Designing an antibody against a Micrococcaceae endonuclease VII domain protein

The target is an endonuclease VII domain-containing protein from Micrococcaceae: MDPLLAVRIRQRYGITAVEYAAMLLDQHNLCAVCEKLRPLHVDHCHITGKVRGLVCRPCNTGMGMFNDDADRLLAAAEYITYHKDMMD

The starting antibody Fv, numbered sequentially along each chain, is: VH: EVQLVESGGGLVQPGGSLRLSCATSGFPVSFESMSWVRQPPGKALEWLGFISGGRYSVTTEYSASVKGRFSISRDNSQSILYLQMNTLRAEDSATYYCARNGQFSLALAYWGQGTSVTVSS VL: DIVMTQSPSSLAVSAGEKVTMSCKSSQSLFHSKLGVNLLAWYQQKPGQSPKLLIYWASTRDSGVPDRFTGSGSGTDFTLTINGVQAEDLAVYYCKQFLNLDTFGGGTKLELK

Co-folded model of the target and the binder:
């Protein structure tokens, strides 16, 4: 890992470069949410500050727009599914 | 709290099949890599294989001793990990454990209590 | 397959003594991208499931007492218990997880 990146990650999220690299390996370099190969960011719980995993910007932003509210995200998924007007 | 509970062990004849279950709670079973490990009575631990975390990009790997005979799968909706064991042999008699990686470590940090399998005529 | 060799197979010590046990791998366990050795130590007390003690050769898992110390690199690794207690009666296993995990044969710790 780039030493400057490692310093920034530890300062911002309190995880070591090895911990970051272990998450990457465990996730096969894919976003933890959508599993697409994209640039990844460290995701953390806004309440506890604990690191959750590595996610792409669209998934991170999307969850943030729902205030990390799992019930709202589930409702949105159900809404989209119910109103599905195309073949899968 | 993370919990793992194995079940489905028992007595089976050589050449038979058996499916073990690992009921998981405290985490989505699809989010973490999980392994099966066995221990014959009075002998060392033996890692059997794993299934990777992820819903779409799932990989499995197996030890040479069981590759082709055993398979690992999961049911994400029920939060259950499975070990399908085919063509069983006497040397497969053991206590079988499921185990889960720690969040950052890639090491098996959480273990079930085990289920006993006996392969005997 | 990476072969893991533990020694001794068993040992007996008095409470309060320092214990060392060896784990050797048939090839280096160093992961160049992670920068650590992919070696873990497990404790298995009689009648119980294994418990993770040490990962990455020297990092204690959460809640593991500091009398347990992992050291070594490459192919040679050591678990040290500084001041053995009665509850440390167990078999200790090393495991590599660099490629297709393999356990060592175990070291059984007995109290005199």
């Amino acid at each position: 890992m780039d030493p400057l990146l490692a310093v920034r990650i530890r300062q911002r999220y309190g995880i070591t470069a090895v911990e970051y690299a272990a998450m990457l390996l465990d996730q096969h370099n894919l976003c933890a949410v959508c599993e697409k190969l994209r640039p990844l960011h460290v995701d953390h719980c806004h309440i506890t500050g604990k690191v959750r995993g590595l996610v792409c910007r669209p998934c991170n932003t999307g969850m943030g727009m729902f205030n990390d509210d799992a019930d709202r995200l589930l409702a949105a998924a159900e809404y989209i599914t119910y109103h599905k007007d195309m073949m899968d | 709290e993370v919990q793992l509970v194995e079940s489905g062990g028992g007595l089976v004849q050589p050449g038979g099949s058996l499916r073990l279950s690992c009921a998981t709670s405290g985490f989505p079973v699809s989010f973490e890599s999980m392994s099966w490990v066995r221990q014959p009575p009075g002998k060392a631990l033996e890692w059997l294989g794993f299934i990777s975390g992820g819903r779409y990009s799932v990989t499995t790997e197996y030890s040479a001793s069981v590759k082709g005979r055993f398979s690992i799968s999961r049911d994400n909706s029920q939060s259950i990990l499975y070990l399908q064991m085919n063509t069983l042999r006497a040397e497969d008699s053991a206590t079988y454990y499921c185990a889960r990686n720690g969040q950052f470590s890639l090491a098996l940090a959480y273990w079930g209590q085990g289920t006993s399998v006996t392969v005997s005529s | 397959d990476i072969v893991m060799t533990q020694s001794p197979s068993s040992l007996a010590v008095s409470a309060g003594e320092k214990v060392t046990m060896s784990c050797k791998s048939s090839q280096s366990l160093f992961h160049s991208k992670l920068g650590v050795n992919l070696l873990a130590w497990y404790q298995q007390k009689p009648g119980q499931s294994p418990k993770l003690l040490i990962y990455w050769a020297s990092t204690r898992d959460s809640g593991v007492p500091d009398r347990f110390t992992g050291s070594g690199s490459g192919t040679d690794f050591t678990l040290t218990i500084n001041g053995v207690q009665a509850e440390d009666l167990a078999v200790y296993y090393c495991k590599q997880f660099l490629n297709l995990d393999t356990f060592g044969g175990g070291t059984k710790l007995e109290l005199k």

All structures and effects on binding are a model's predictions, presumably reasonable guesses but not measured results.

What does heavy-chain S57G do to the starting design, our first template? Ser57, in CDR-H2, hydrogen-bonds through its backbone to target Glu35.

Result: The design is predicted to bind worse and has no reliable pose. Glycine can make the same backbone bond, so its extra flexibility may be the problem.

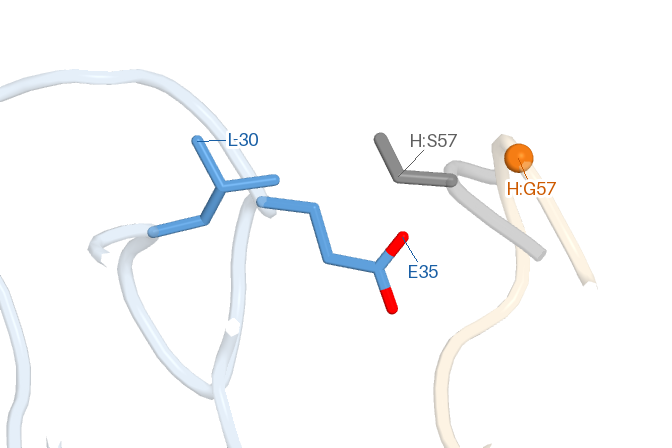
Heavy-chain S57G beside target Leu30 and Glu35, with the old side chain gray, the new orange and target residues blue. The close-ups each come from a single predicted structure, whose polar contacts are dashed; the text goes by what most predictions agree on, which may be fewer bonds.

How about heavy-chain Y56H+Q103G? Tyr56 packs against target Glu35 and makes a backbone hydrogen bond with it, while Gln103, in CDR-H3, hydrogen-bonds to the backbone of target Val51.

Result: Predicted affinity decreases sharply, and the binding mode is uncertain. Histidine offers less packing surface and glycine has no side chain, so either could be responsible.

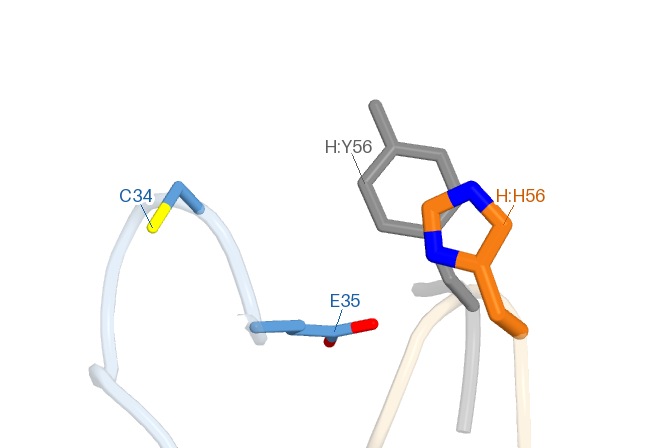
Heavy-chain Y56H near target Cys34 and Glu35.

What happens with heavy-chain R55S+Y56F? Arg55 hydrogen-bonds to the backbone of target Val33 and, like Tyr56, uses its own backbone to bond with target Glu35.

Result: The pair is expected to hurt, and no trustworthy pose emerges. Serine probably cannot reach Val33, though the lost tyrosine hydroxyl might also matter.

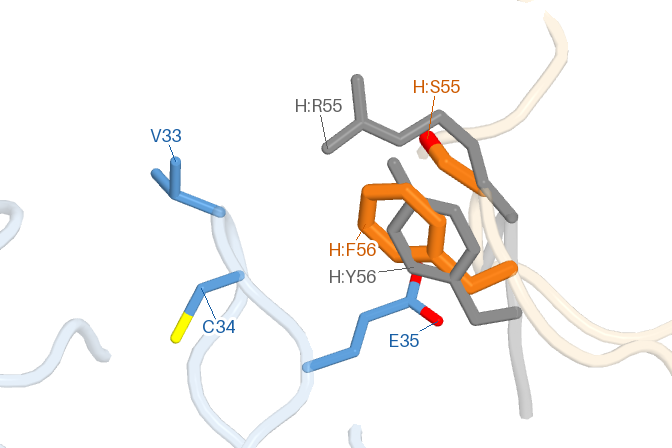
Heavy-chain R55S+Y56F with target Val33, Cys34 and Glu35.

Now consider heavy-chain Q103A + light-chain V36F. Gln103 bonds to the target Val51 backbone, and Val36, in CDR-L1, rests against target Val18. How does the design fare?

Result: It is predicted to bind much worse, with no dependable placement. Alanine gives up a hydrogen-bonding group, and phenylalanine may crowd Val18.

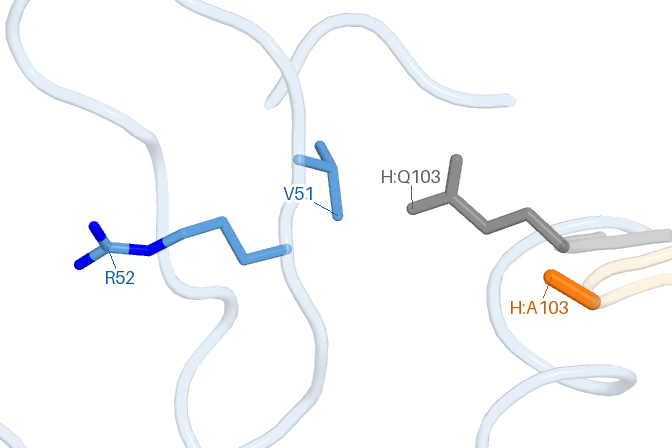
Heavy-chain Q103A near target Val51 and Arg52.

What follows from heavy-chain E32Q? Glu32, in CDR-H1, lies close to target Asp26.

Result: The mutation is expected to enhance affinity, and this design becomes the template. Gln32 only grazes Asp26, so the gain probably comes from removing repulsion between negative charges while keeping a similar shape.

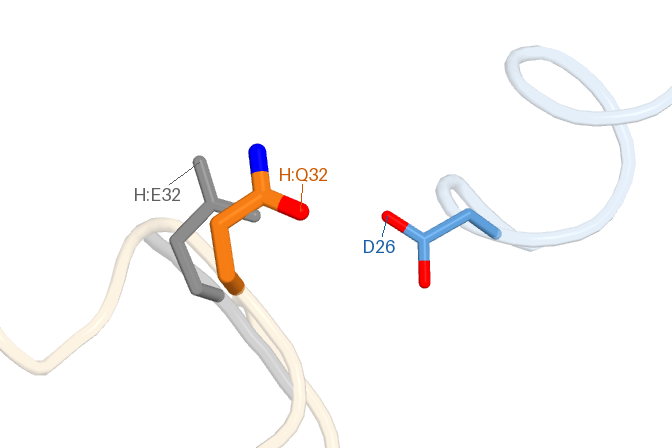
Heavy-chain E32Q beside target Asp26.

What about heavy-chain S52R? Ser52, in CDR-H2, makes only marginal contact with target His28.

Result: The change is predicted to be neutral, so the template stays. Arg52 hydrogen-bonds to His28 and packs against it, but heavy-chain Ser57 loses its backbone bond to target Glu35. Gain and loss may cancel.

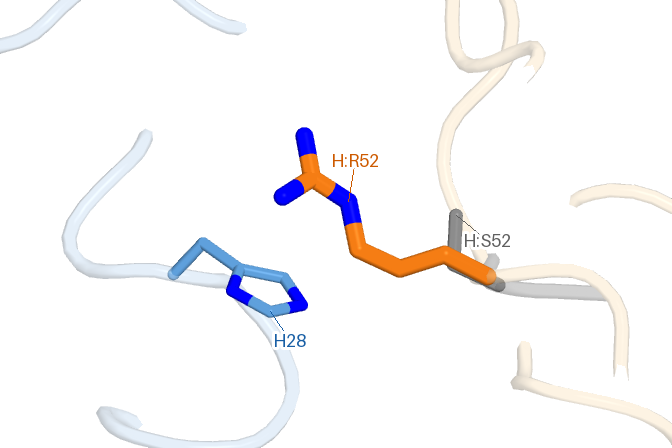
Heavy-chain S52R beside target His28.

How does heavy-chain Y56P+L106I compare? Tyr56 engages target Glu35, and Leu106, in CDR-H3, lies against Ala22 and Asp26 on a target helix.

Result: The pair is predicted to be strongly deleterious, leaving the pose unresolved. Proline lacks a backbone NH and may distort CDR-H2, while isoleucine's branching may fit the helix poorly.

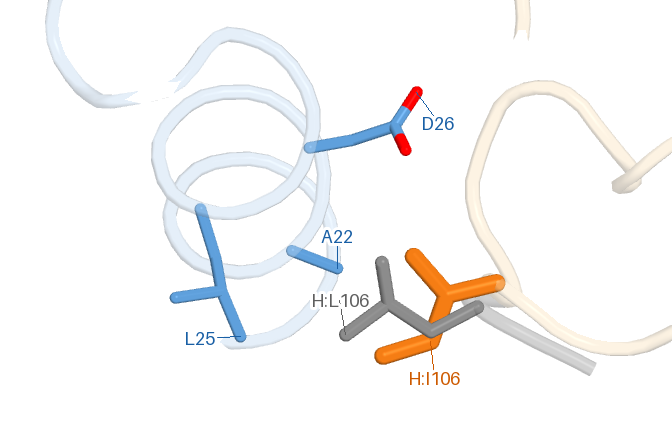
Heavy-chain L106I with target Ala22, Leu25 and Asp26.

What do we get from heavy-chain S57G+Q103E? Ser57 bonds to target Glu35, and in this template Gln103 hydrogen-bonds to the target backbone at Val51 and Arg52.

Result: Predicted affinity decreases greatly, with no clear pose. S57G was already unfavorable alone. Glutamate may add to the cost because, unlike glutamine, it cannot donate a hydrogen bond to a backbone carbonyl.

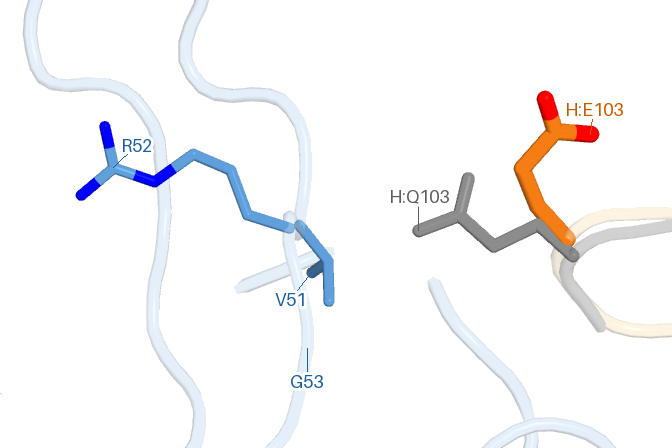
Heavy-chain Q103E near target Val51, Arg52 and Gly53.

And heavy-chain R55S+N101D? Arg55 makes a backbone bond with target Glu35, while Asn101, in CDR-H3, just brushes target Asp26.

Result: These mutations are expected to hurt badly, and the model cannot settle on a pose. Asp101 would put a negative charge near Asp26, plausibly reversing the logic of E32Q, but R55S may share the blame.

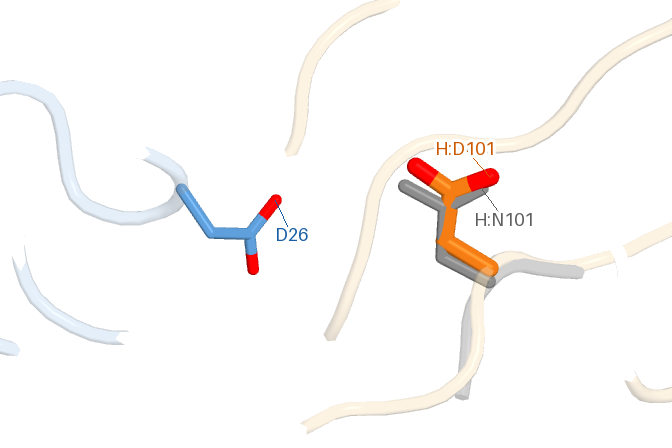
Heavy-chain N101D near target Asp26, with the variant laid onto the earlier design's pose.

What is the effect of heavy-chain G53R + light-chain L34V? Gly53, in CDR-H2, has no consistent target contact. Leu34, in CDR-L1, packs against target Ala21 and Ala22.

Result: The design is predicted to bind better and becomes the template. Arg53 forms a salt bridge with target Asp26 and packs against it and Gln27. Val34 keeps both alanine contacts, and heavy-chain Leu106 now reaches target Leu25. Charge pairing is an appealing explanation, although neither mutation is tested alone.

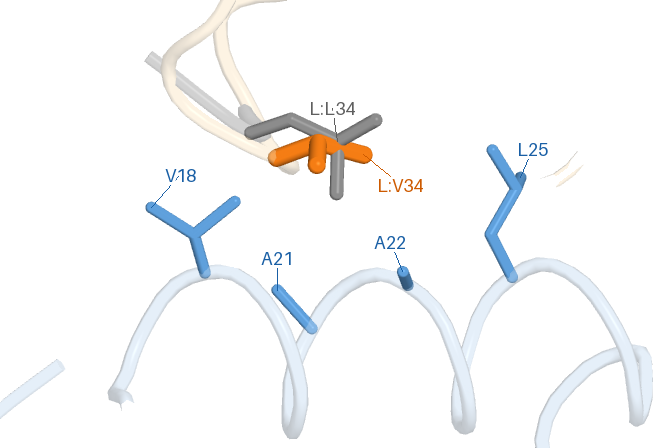
Light-chain L34V with target Val18, Ala21, Ala22 and Leu25.

Where does heavy-chain L106P + light-chain W56F lead? Leu106 covers target Ala22, Leu25 and Asp26, and Trp56, in CDR-L2, covers target Val18 and Glu19.

Result: The pair is expected to reduce affinity. Pro106 retains only Ala22, while Phe56 contacts Val18, Ala22 and Leu25. Heavy-chain Asn101 gains a hydrogen bond to Asp26, but heavy-chain Gln103 loses its bond to target Val51, and light-chain Val34 and Val36 lose Ala22 and Val18, respectively. The smaller side chains seem to unsettle the surrounding fit.

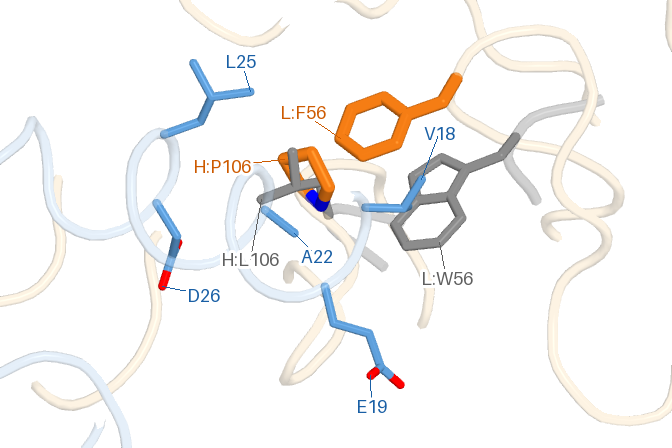
Heavy-chain L106P + light-chain W56F with target Val18, Glu19, Ala22, Leu25 and Asp26.

What would you expect from heavy-chain S57F+Q103F? Ser57 has its backbone bond to target Glu35, and Gln103 bonds to the target Val51 backbone.

Result: Predicted affinity increases, and both mutations enter the template. Phe57 keeps the backbone bond and adds packing against target His28 and Leu30. Phe103 trades its hydrogen bond for packing against target Met23 and Arg52. The rings probably bury more surface, though their individual contributions are unknown.

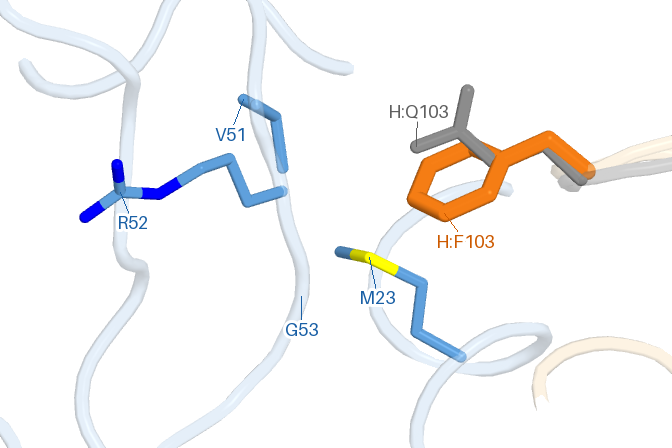
Heavy-chain Q103F with target Met23, Val51, Arg52 and Gly53.

What happens with heavy-chain F103P, which replaces the ring lying against target Met23 and Arg52?

Result: The mutation is predicted to be deleterious. Pro103 makes no lasting target contact, presumably because it is too short. New packing between light-chain His31 and target Leu25 evidently does not compensate.

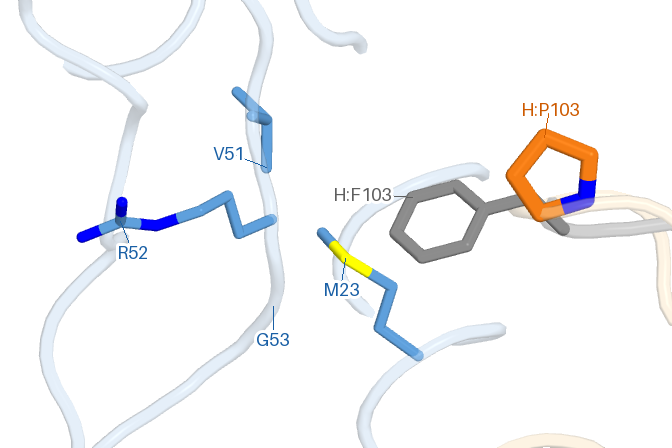
Heavy-chain F103P near target Met23, Val51, Arg52 and Gly53.

How about heavy-chain R53P+L106Y? Arg53 pairs with target Asp26 and touches Gln27, while Leu106 packs against target Ala22, Leu25 and Asp26.

Result: The design is predicted to bind far worse and lacks a credible pose. Proline cannot form the salt bridge, and tyrosine may be too bulky against the helix.

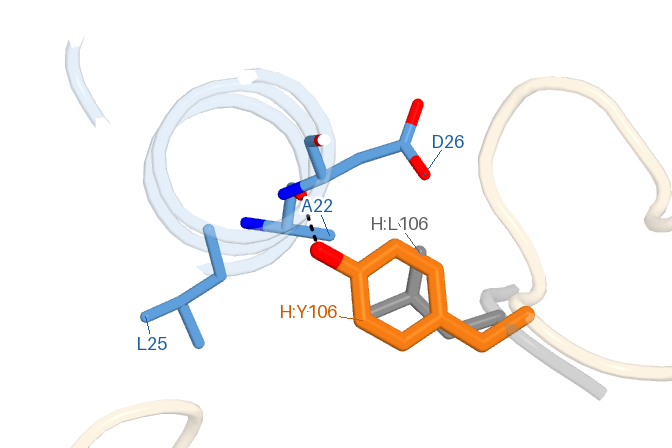
Heavy-chain L106Y with target Ala22, Leu25 and Asp26.

What does light-chain K33L+W56V do? Lys33, in CDR-L1, sits at the fringe of target Ala21, and Trp56 packs against target Val18 and Glu19.

Result: The pair is expected to reduce affinity substantially. Leu33 remains peripheral, Val56 has no persistent target contact, and light-chain Val34 loses target Ala22. Removing the broad tryptophan ring is the likelier cause, though K33L may contribute.

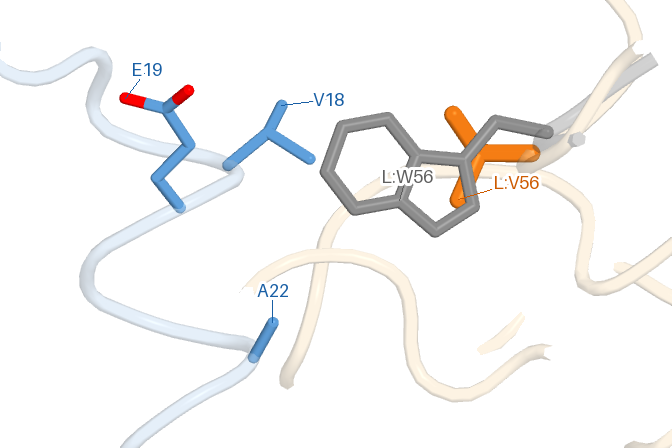
Light-chain W56V near target Val18, Glu19 and Ala22.

How does heavy-chain L106F fare at the site facing target Ala22, Leu25 and Asp26?

Result: Predicted affinity decreases. Phe106 touches the same residues, but its neighbors shift. Heavy-chain Phe104 and light-chain Trp56 gain target Ala22, and light-chain His31 gains Leu25, while light-chain Val34 loses target Ala21 and Trp56 loses target Glu19. The contacts give no clear explanation, though leucine's shape may simply fit better.

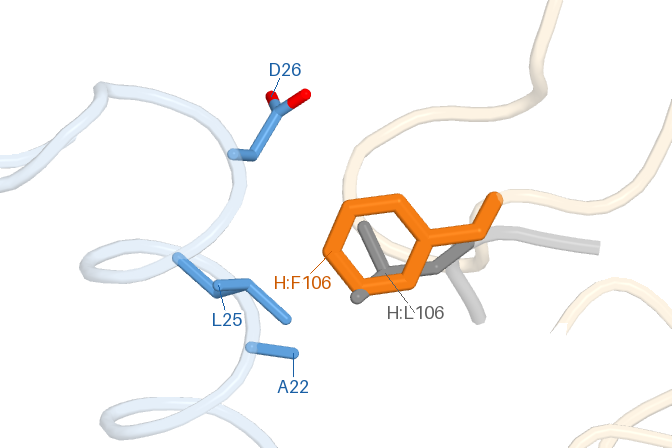
Heavy-chain L106F with target Ala22, Leu25 and Asp26.

What about heavy-chain F103I, where the template packs against target Met23 and Arg52?

Result: The change is expected to hurt. Ile103 holds no stable target contact, although heavy-chain Ser33 gains a hydrogen bond to target Asp26. Together with F103P, this suggests that hydrophobicity is not enough and that the ring's reach and flat face matter.

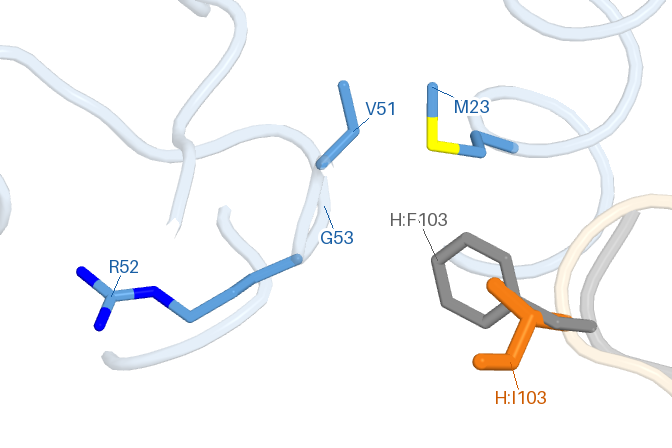
Heavy-chain F103I near target Met23, Val51, Arg52 and Gly53.

The best design carries heavy-chain E32Q+G53R+S57F+Q103F and light-chain L34V. It is predicted to bind far better than the start, with moderate confidence in its interface.

Its sequence is: VH: EVQLVESGGGLVQPGGSLRLSCATSGFPVSFQSMSWVRQPPGKALEWLGFISRGRYFVTTEYSASVKGRFSISRDNSQSILYLQMNTLRAEDSATYYCARNGFFSLALAYWGQGTSVTVSS VL: DIVMTQSPSSLAVSAGEKVTMSCKSSQSLFHSKVGVNLLAWYQQKPGQSPKLLIYWASTRDSGVPDRFTGSGSGTDFTLTINGVQAEDLAVYYCKQFLNLDTFGGGTKLELK

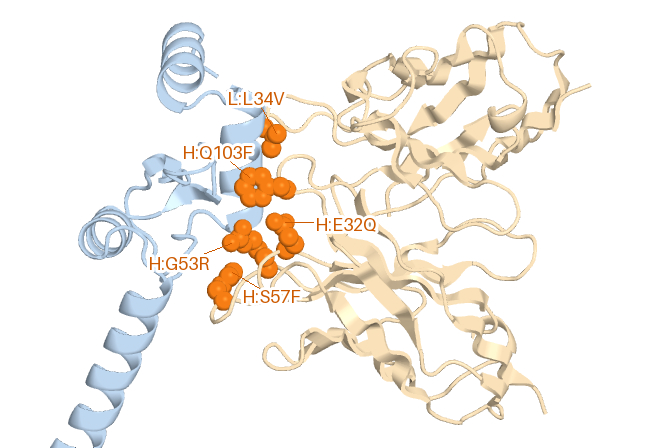
The final complex, with the target pale blue, the binder pale orange and side chains that differ from the start as orange spheres.

The predictions favor a binder that covers the target helix from Val18 to Gln27 with well-fitted, mostly hydrophobic side chains. These are leucine at heavy-chain 106, tryptophan at light-chain 56, and valines at light-chain 34 and 36. Heavy-chain Phe104, never varied here, adds packing against target Ile15, Glu19 and Met23. Around target Asp26, neutral or positive partners are preferred, such as heavy-chain Gln32 and Arg53.

Beyond the helix, the favored design places phenylalanine at heavy-chain 103 against target Met23 and Arg52, and at heavy-chain 57 against target His28 and Leu30. It also keeps heavy-chain Arg55 and Tyr56, preserving the backbone bonds from positions 55 to 57 to target Glu35.

The predictions argue against negative charge near target Asp26, glycine at heavy-chain 57, proline or isoleucine at heavy-chain 103, and phenylalanine at heavy-chain 106. Prolines at other contact positions and smaller replacements for light-chain Trp56 also look unfavorable, though that evidence comes only from paired mutations.